The target is a histidine-containing phosphotransfer protein from Citrus.

Target sequence: MEALRQQISAMRQSFFDEDILDTHIFQLEQVEHISDPSLFEDFVNVYLRDSTKTLAIIEEEIANNPVNYMDLDKYFHQLKSSSNCIGANKVVNEAKKAIELCKEENLEAAKASFEKMKVEHTTLKTKLQAYLEVK

Starting binder sequence: SLARLAEAQKIILIERPVPGGTELYWKVFRRRARKLGVDLTDAEIREIFDRVLAEARAEVERRRREANQ

A model of the two together, with the target as the first chain:
């Protein structure tokens, strides 16, 4: 029990140290302790499902010829908003960049930002899923 | 109970004050309300969520004003 608790604490700290998540995860766990043990898992799973769907839509939209910048802007904003709620700062920051690049109609740069966004999201997803397995 | 879910949601929103972009919180709240099997429409559940959000934002503002005194 004590060793598992230390492992969980180290995993939480790595999210913060790597700037993958802000401190929001502790707030969810506080409420979970008081009321319902499934809250954190539900929040993570809803976020991962929502963000994965949005990224898949962006993948299709960004490959169109011509690209619909209004649609891309909409989906980047959706990802930014949900990522901000969970405190996924690296995903938020890439979404901000992609939004500005869409306003400039700079497709090549927006594609590059989107590739970085997918990498940051994959890192986040992998760490969250590993955390759910030990929690 | 739905009252317990609303109370928990309020605490979450007070601890992380997000001025915009609360749709993820709504989706989680709806999912959890549906797990309870409440006999309410999505619109009725949304009204509860919106009231909770407004209460949380008012409490955050109250705490901010007190910290500045």
């Amino acid at each position: 029990m004590e060793a598992l608790r230390q492992q969980i604490s180290a995993m939480r700290q790595s999210f913060f140290d790597e700037d993958i998540l802000d401190t929001h995860i502790f707030q969810l766990e506080q409420v979970e302790h008081i009321s319902d043990p499934s809250l954190f898992e539900d929040f993570v799973n809803v976020y991962l499902r929502d963000s994965t769907k949005t990224l898949a839509i962006i993948e299709e939209e960004i490959a169109n010829n011509p690209v619909n910048y209004m649609d891309l802007d909409k989906y980047f904003h959706q990802l930014k908003s949900s990522s901000n709620c969970i405190g996924a700062n690296k995903v938020v920051n890439e979404a901000k960049k992609a939004i500005e690049l869409c306003k400039e109609e700079n497709l090549e740069a927006a594609k590059a930002s989107f590739e970085k966004m997918k990498v940051e999201h994959t890192t986040l997803k992998t760490k969250l899923q590993a955390y759910l397995e030990v929690k | 109970s739905l009252a317990r879910l609303a109370e928990a949601q309020k605490i979450i929103l007070i601890e992380r004050p997000v001025p915009g972009g609360t749709e993820l919180y709504w989706k989680v709240f709806r999912r959890r309300a549906r797990k309870l099997g409440v006999d309410l429409t999505d619109a009725e559940i949304r009204e509860i969520f919106d009231r909770v959000l407004a209460e949380a934002r008012a409490e955050v503002e109250r705490r901010r004003r007190e910290a500045n005194q």

All structures and effects described here were computed rather than measured, with each outcome resting on a model's assessment of the interface.

The first round paired Leu24→Ala and Lys35→Leu in the binder's second helix. Leu24 had rested against the target's Phe43, Val46, Tyr47, Ser82 and Cys85, while Lys35 formed a salt bridge with its Asp42. After these mutations, the binder showed a large loss in predicted affinity relative to the starting design. Ala24 reached only Phe43, Leu35 found no steady partner, and the pose shifted. Shrinking a side chain in a largely hydrophobic pocket probably left a gap, though the lost salt bridge may also have mattered.

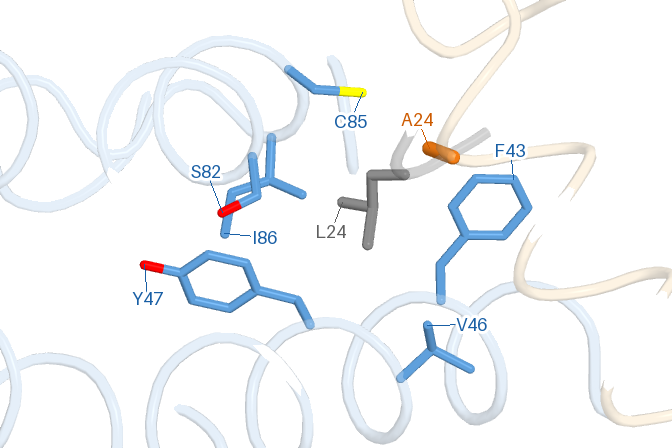
Leu24→Ala near the target's Phe43, Val46, Tyr47 and Cys85, with the old side chain in gray, the new one in orange and target residues in blue. Each close-up shows one of several predicted models, with close polar atoms joined by dashes; a bond that most other predictions lack is treated as absent in the text.

Next came Gln9→Met in the first helix and Tyr25→His in the second. Gln9 had no steady contact, whereas Tyr25 touched the target's Phe43 and Cys85 and hydrogen bonded to His24 and the Cys85 backbone. In predicted binding, the pair made the binder superior to the start, and this became the working design. Met9 reached the target's Phe43, and His25 kept the tyrosine's packing without its hydrogen bonds. A flexible, greasy methionine suits an aromatic neighbor, but neither mutation could be credited alone.

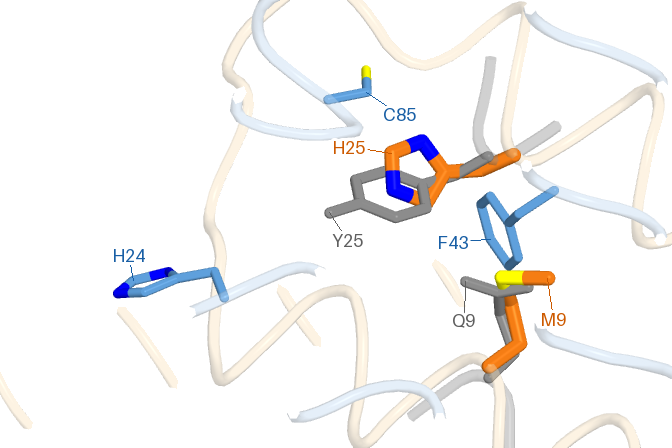
Tyr25→His and Gln9→Met with the target's His24, Phe43 and Cys85.

Round three combined Arg16→Leu in the binder's loop with Lys27→Arg in the second helix. Arg16 had a salt bridge to the target's Asp22, packing against His24 and hydrogen bonds to Asn84, while Lys27 touched Val46 and paired with Asp50. The modelled outcome for target engagement was a loss. Arg27 held on to Asp50, but Leu16 moved over to the target's Gln27 and Leu28. Leucine can form neither salt bridges nor side-chain hydrogen bonds, making it the likelier cause.

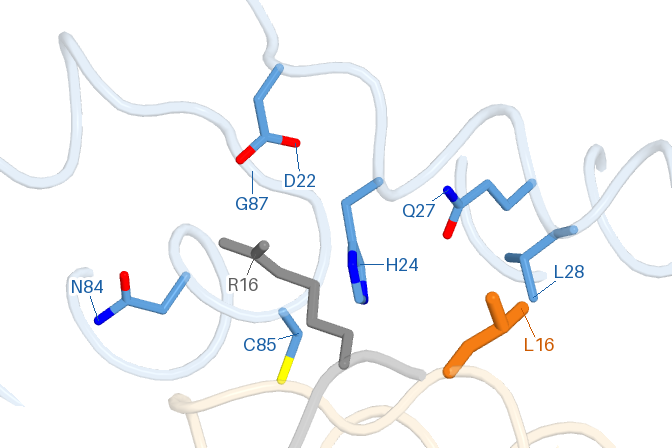
Arg16→Leu among the target's Asp22, His24, Gln27, Leu28 and Asn84.

Arg4→Pro and Ala8→Leu changed two first-helix residues that leaned on the target's Ile34. The prediction was that they reduced binding. Pro4 had no steady contact, Leu8 reached the target's Leu39, and the binder's Ile11 and Ile12 came off the target's Val31. Proline could have disturbed the helix, or the larger leucine could have pushed it away.

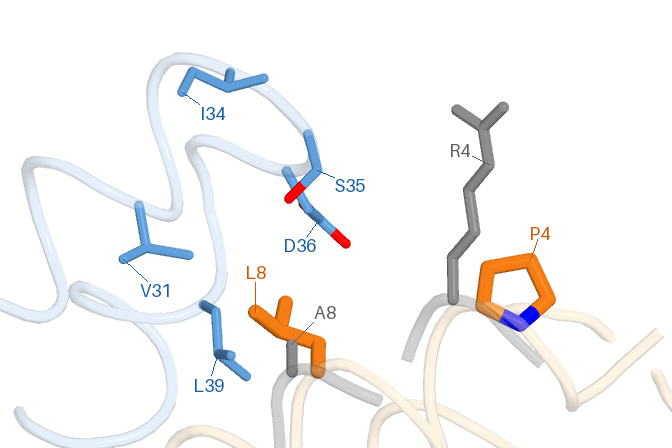
Ala8→Leu and Arg4→Pro near the target's Val31, Ile34 and Leu39.

Round five tried Arg4→Phe and Glu7→Tyr, again replacing residues that lay against the target's Ile34. Computed affinity fell far below that of the working design. Phe4 only grazed the target's Ser35, Tyr7 hardly reached Ile34, and the binder's Ala8 lost touch with it too. The rigid rings apparently fitted this edge less well than the flexible stems of arginine and glutamate.

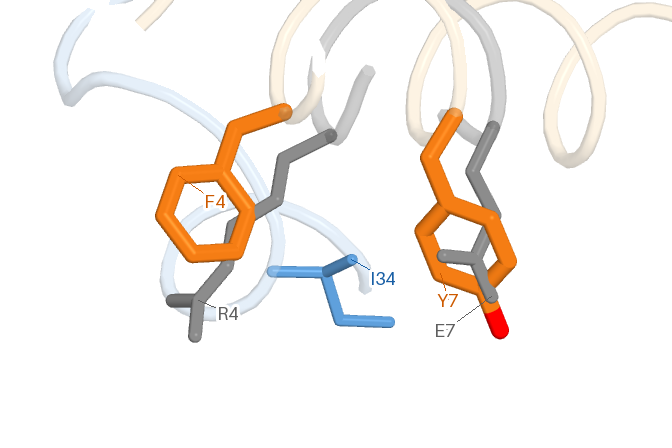
Arg4→Phe and Glu7→Tyr beside the target's Ile34.

Ile11→Tyr, in the first helix, came with Val18→Ile in the loop. The old residues touched the target's Val31 and Cys85, respectively. The resulting binder was predicted to be inferior to the working design. Both replacements kept those partners, although the binder's Arg16 lost a hydrogen bond to the target's Asn84. The extra bulk may have nudged the loop, but the contacts offered little explanation.

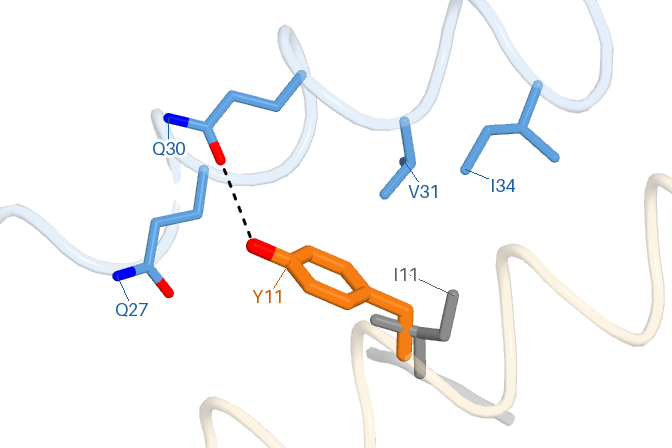
Ile11→Tyr near the target's Gln27, Gln30, Val31 and Ile34.

Round seven put Val28→Leu and Arg32→Pro into the second helix. Val28 had nestled against the target's Asp42, Phe43 and Val46, and Arg32 formed salt bridges with Asp36 and Asp42. The result was a large loss in modelled engagement. The binder could no longer be placed on the target with confidence, so its contacts were unknown. Proline lacks the backbone hydrogen a helix needs and was the obvious suspect, though leucine may have crowded the interface too.

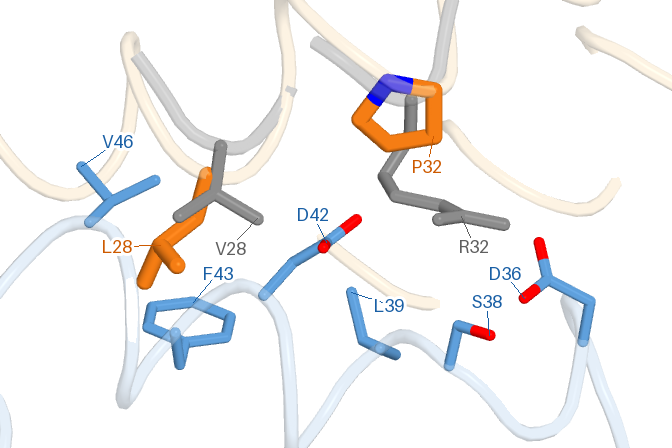
Val28→Leu and Arg32→Pro, with the variant overlaid on the earlier pose, near the target's Asp36, Asp42, Phe43 and Val46.

Arg32→Asn then changed only the arginine that paired with the target's Asp36 and Asp42. The model's call was reduced binding. The shorter, neutral Asn32 made a hydrogen bond to Asp42 in place of the salt bridges. The contacts could not show whether the cost came from losing arginine or from introducing asparagine, which is poorly suited to helices.

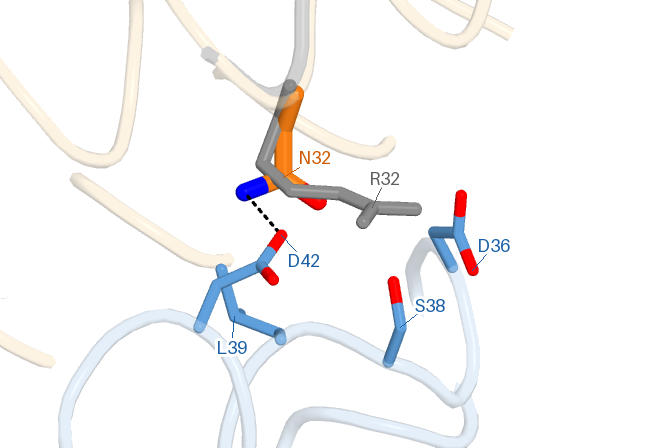
Arg32→Asn with the target's Asp36, Ser38, Leu39 and Asp42.

Round nine tested Ala8→Trp, at the small first-helix residue touching the target's Ile34. Afterward, the binder showed a loss in predicted affinity relative to the working design. Trp8 reached the target's Val31, Glu32 and Leu39, but the binder's Glu7 left Ile34, and its Ile11 and Ile12 left Val31. Much the same had happened in the round with Leu8, suggesting that a big side chain here gains its contacts by displacing its neighbors.

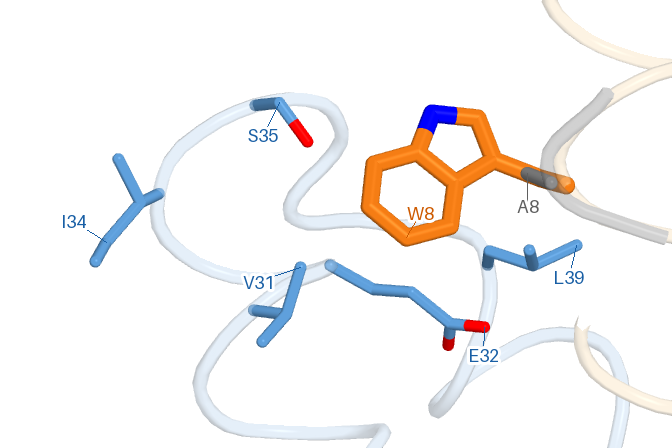
Ala8→Trp among the target's Val31, Glu32, Ile34 and Leu39.

Leu24→Phe returned to the second-helix residue that, in the working design, touched the target's Phe43, Val46 and Tyr47. For modelled binding, this version was superior, and it became the working design. Phe24 kept those partners and added the target's Ser82, Cys85 and Ile86. The binder's loop also settled in, with Val18 meeting the target's Ser81 and Asn84 and the Pro19 backbone hydrogen bonding to Ser81. The broad ring probably filled hydrophobic space that leucine had left empty.

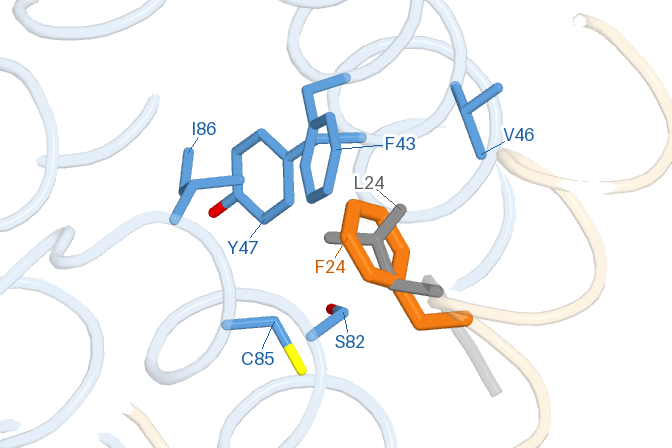
Leu24→Phe with the target's Phe43, Val46, Tyr47, Ser82, Cys85 and Ile86.

Round eleven tried Arg32→Ala. The arginine now lay along the target's Ser38 and Leu39, besides pairing with Asp36 and Asp42. Predicted engagement was essentially unchanged, and the working design stayed as it was. Ala32 merely brushed the target's Leu39 and Asp42, while the binder's Arg4 picked up a salt bridge to Asp36. That compensation, along with alanine's comfort in helices, may explain why it fared better than asparagine had in the earlier design. The Arg32 salt bridges looked dispensable here.

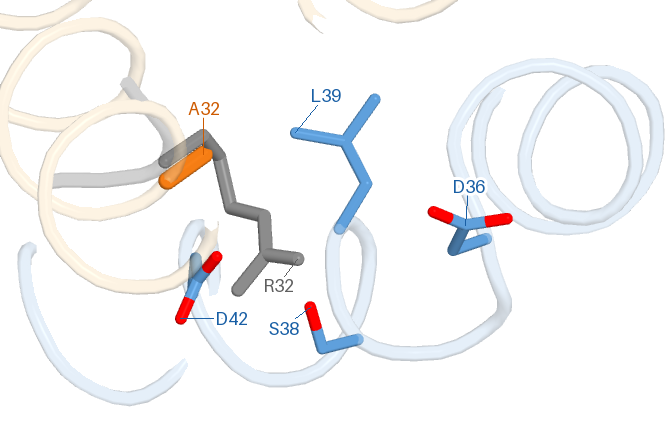
Arg32→Ala near the target's Asp36, Ser38, Leu39 and Asp42.

Leu5→Pro and Phe24→Met followed. Leu5, in the first helix, only skimmed the target's Ser35 and Leu39, while Phe24 filled the pocket around its Phe43 and Tyr47. The pair was predicted to reduce binding. Met24 kept most of the pocket contacts but missed the target's Val46, and the binder's Ala8 and Ile12 lost the target's Ile34 and Val31, respectively. A less snug pocket and a proline-strained helix were both plausible causes.

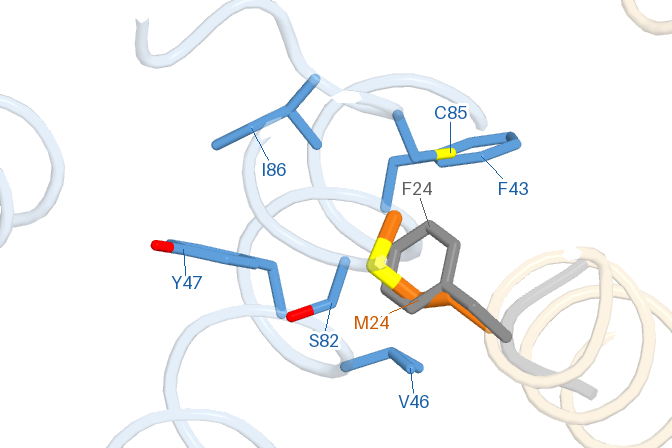
Phe24→Met with the target's Phe43, Val46, Tyr47, Cys85 and Ile86.

Round thirteen joined Val18→Ile with Arg32→Lys. Val18 sat against the target's Ser81, Asn84 and Cys85, and Arg32 paired with Asp36 and Asp42. The binder showed a steep drop in computed affinity against the working design. Lys32 preserved the salt bridges, but Ile18 touched only Cys85, and the binder's Pro19 lost its backbone hydrogen bond to Ser81. Since position 32 had tolerated alanine, and Ile18 had appeared in an earlier setback, a poorer loop fit seemed the likelier cause, though it was not isolated.

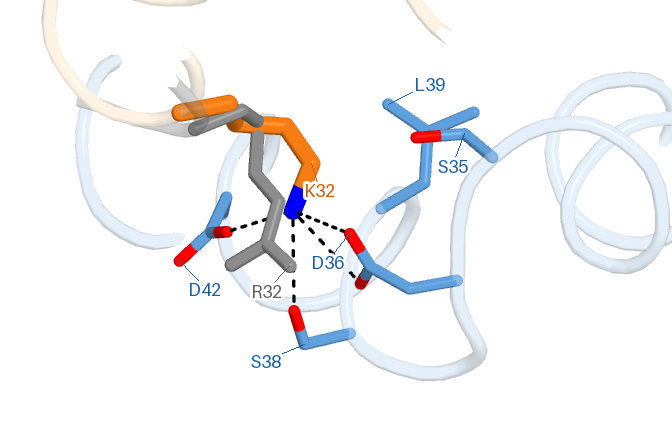
Arg32→Lys near the target's Asp36, Ser38, Leu39 and Asp42.

Ala6→Val altered a first-helix position with no steady target contact. It left the binder inferior to the working design in predicted binding. Val6 made no steady contact either, yet the binder's Ala8 lost the target's Ile34, and its Val18 lost Ser81 and Asn84. Any effect was presumably indirect, perhaps because valine's branched side chain favors helices less than alanine does.

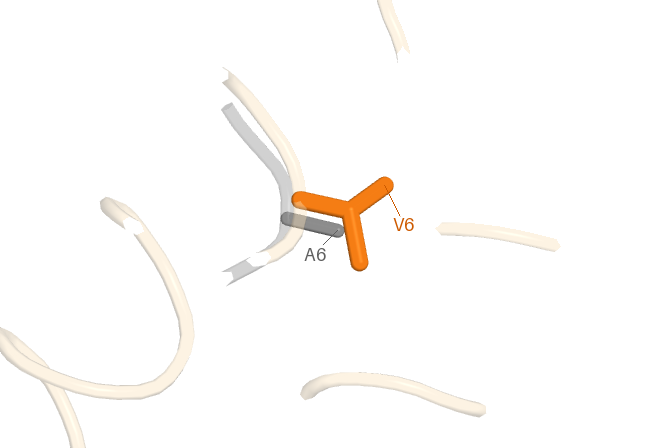
Ala6→Val, with no target residue close enough to be drawn.

Round fifteen made Ile12→Thr, where the first helix met the target's Leu28, Val31 and Phe43. The outcome was a large loss in modelled engagement. Thr12 retained only Phe43, and the binder's Ala8, Arg16 and Val18 each gave up contacts. Threonine is branched like isoleucine but smaller and polar, so it probably covered this hydrophobic patch poorly.

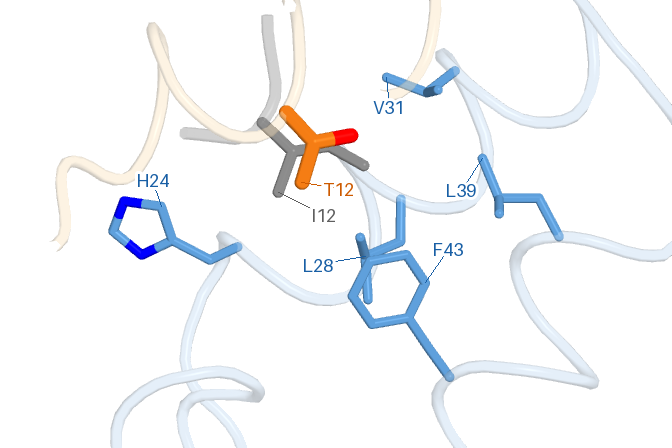
Ile12→Thr near the target's Leu28, Val31 and Phe43.

Arg16→Glu reversed the charge of the loop residue that paired with the target's Asp22, touched His24 and hydrogen bonded to Asn84. The prediction was sharply reduced binding. Glu16 lay against the target's His24 and Cys85 without the salt bridge or hydrogen bonds, and the neighboring loop residues let go of Ser81. Repulsion from Asp22 likely compounded the damage. Together with the Leu16 round, this pointed to arginine as an anchor for the loop.

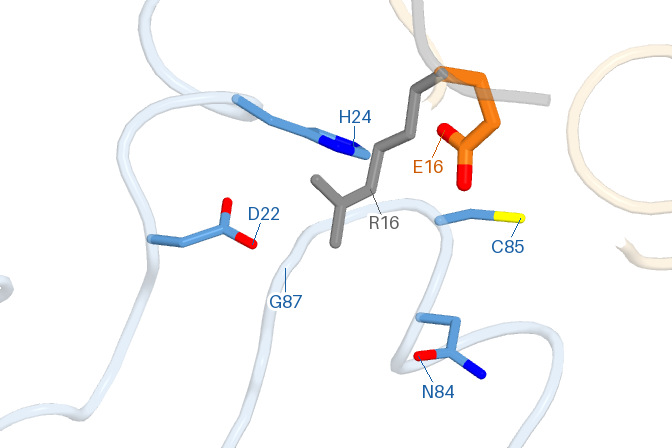
Arg16→Glu with the target's Asp22, His24, Asn84 and Cys85.

Round seventeen tested Val28→Tyr at the second-helix residue resting on the target's Phe43 and Val46. Predicted affinity ended up far below the working design's. Tyr28 touched the target's Asp42 and Phe43 and hydrogen bonded to the Leu39 backbone, but lost Val46. The binder's Ile12 also came off the target's Val31 and Phe43. The ring seemed too large for this spot, and its new hydrogen bond did not make up for the disrupted packing.

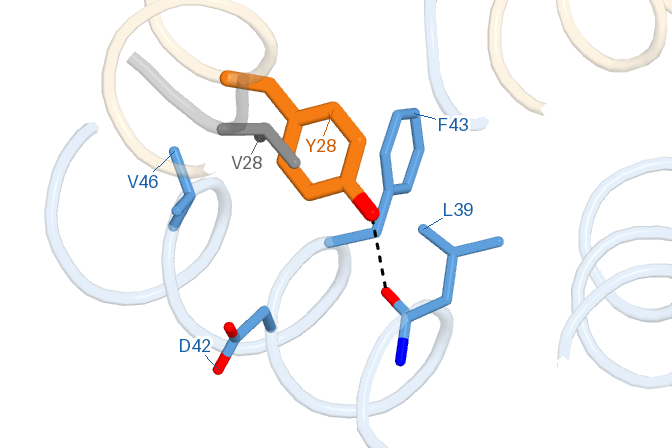
Val28→Tyr among the target's Leu39, Asp42, Phe43 and Val46.

Ile12→Phe arrived with Arg31→Leu. Ile12 covered the target's Leu28, Val31 and Phe43, while Arg31, in the second helix, paired with Asp42 but sat near the target's like-charged Arg49. The combination made the binder far inferior in computed binding. Phe12 traded the target's Val31 for Ile25, the binder's Glu7 and Ala8 left the target's Ile34, and Leu31 touched Asp42 without a salt bridge. Any relief from charge repulsion was apparently outweighed by the lost pairing, the bulkier ring or both.

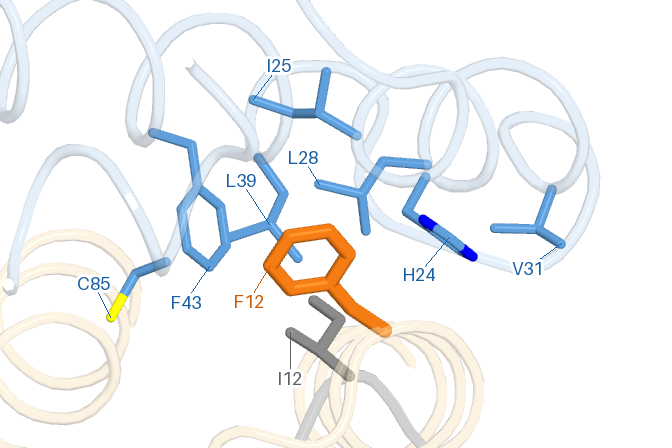
Ile12→Phe near the target's Ile25, Leu28, Val31 and Phe43.

Round nineteen combined Leu13→Met in the first helix with His25→Tyr, restoring the original residue there. Leu13 had no steady contact, and His25 touched the target's Phe43 and Cys85. Modelled engagement improved, making this the new working design. Met13 likewise had no steady partner, and Tyr25 kept the same ones as histidine, so the contacts did not explain the gain. Tyrosine's larger ring may have covered the patch better, which would hint that Met9 drove the gain in round two, but none of these mutations was tested alone.

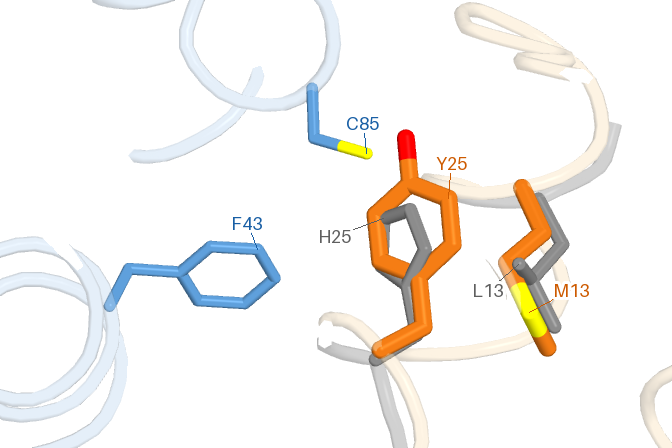
His25→Tyr and Leu13→Met with the target's Phe43 and Cys85.

That design was the best overall. It differed from the start by Gln9→Met, Leu13→Met and Leu24→Phe, had a confidently modelled interface, and was predicted to bind far better.

Final binder sequence: SLARLAEAMKIIMIERPVPGGTEFYWKVFRRRARKLGVDLTDAEIREIFDRVLAEARAEVERRRREANQ

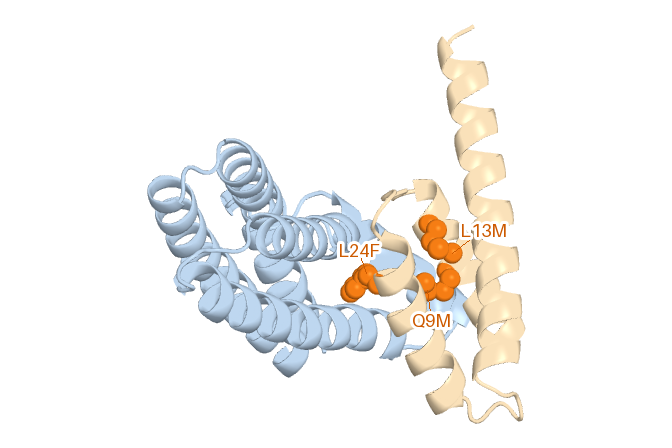
The final complex, with the target in pale blue, the binder in pale orange and the side chains that differ from the start as orange spheres.

The predictions favored a closely fitted hydrophobic core around the target's Phe43. At binder position 24, phenylalanine did best in the pocket lined by the target's Phe43, Val46, Tyr47, Ser82, Cys85 and Ile86, and it was the only gain traced to a single mutation. Met9 and Tyr25 added packing nearby. Elsewhere, the models preferred modest sizes: isoleucine at 12 against the target's Leu28, Val31 and Phe43, valine at 28 against Phe43 and Val46, and alanine at 8 beside Ile34.

In the binder's loop, the predictions favored arginine at 16 for the target's Asp22 and Asn84 and, less certainly, valine at 18 beside Ser81 and Cys85. The binder's Lys27, Arg31, Arg32 and Lys35 complemented the target's Asp36, Asp42 and Asp50, although Arg32 could give way to alanine at little predicted cost. The changes to avoid, by these predictions, were bulky rings at 8 and 28, a small polar residue at 12 and a negative charge at 16. Designs that shrank position 24, put aromatics at 4 and 7, or placed proline in a helix also fared poorly, though each of those changes came paired with another.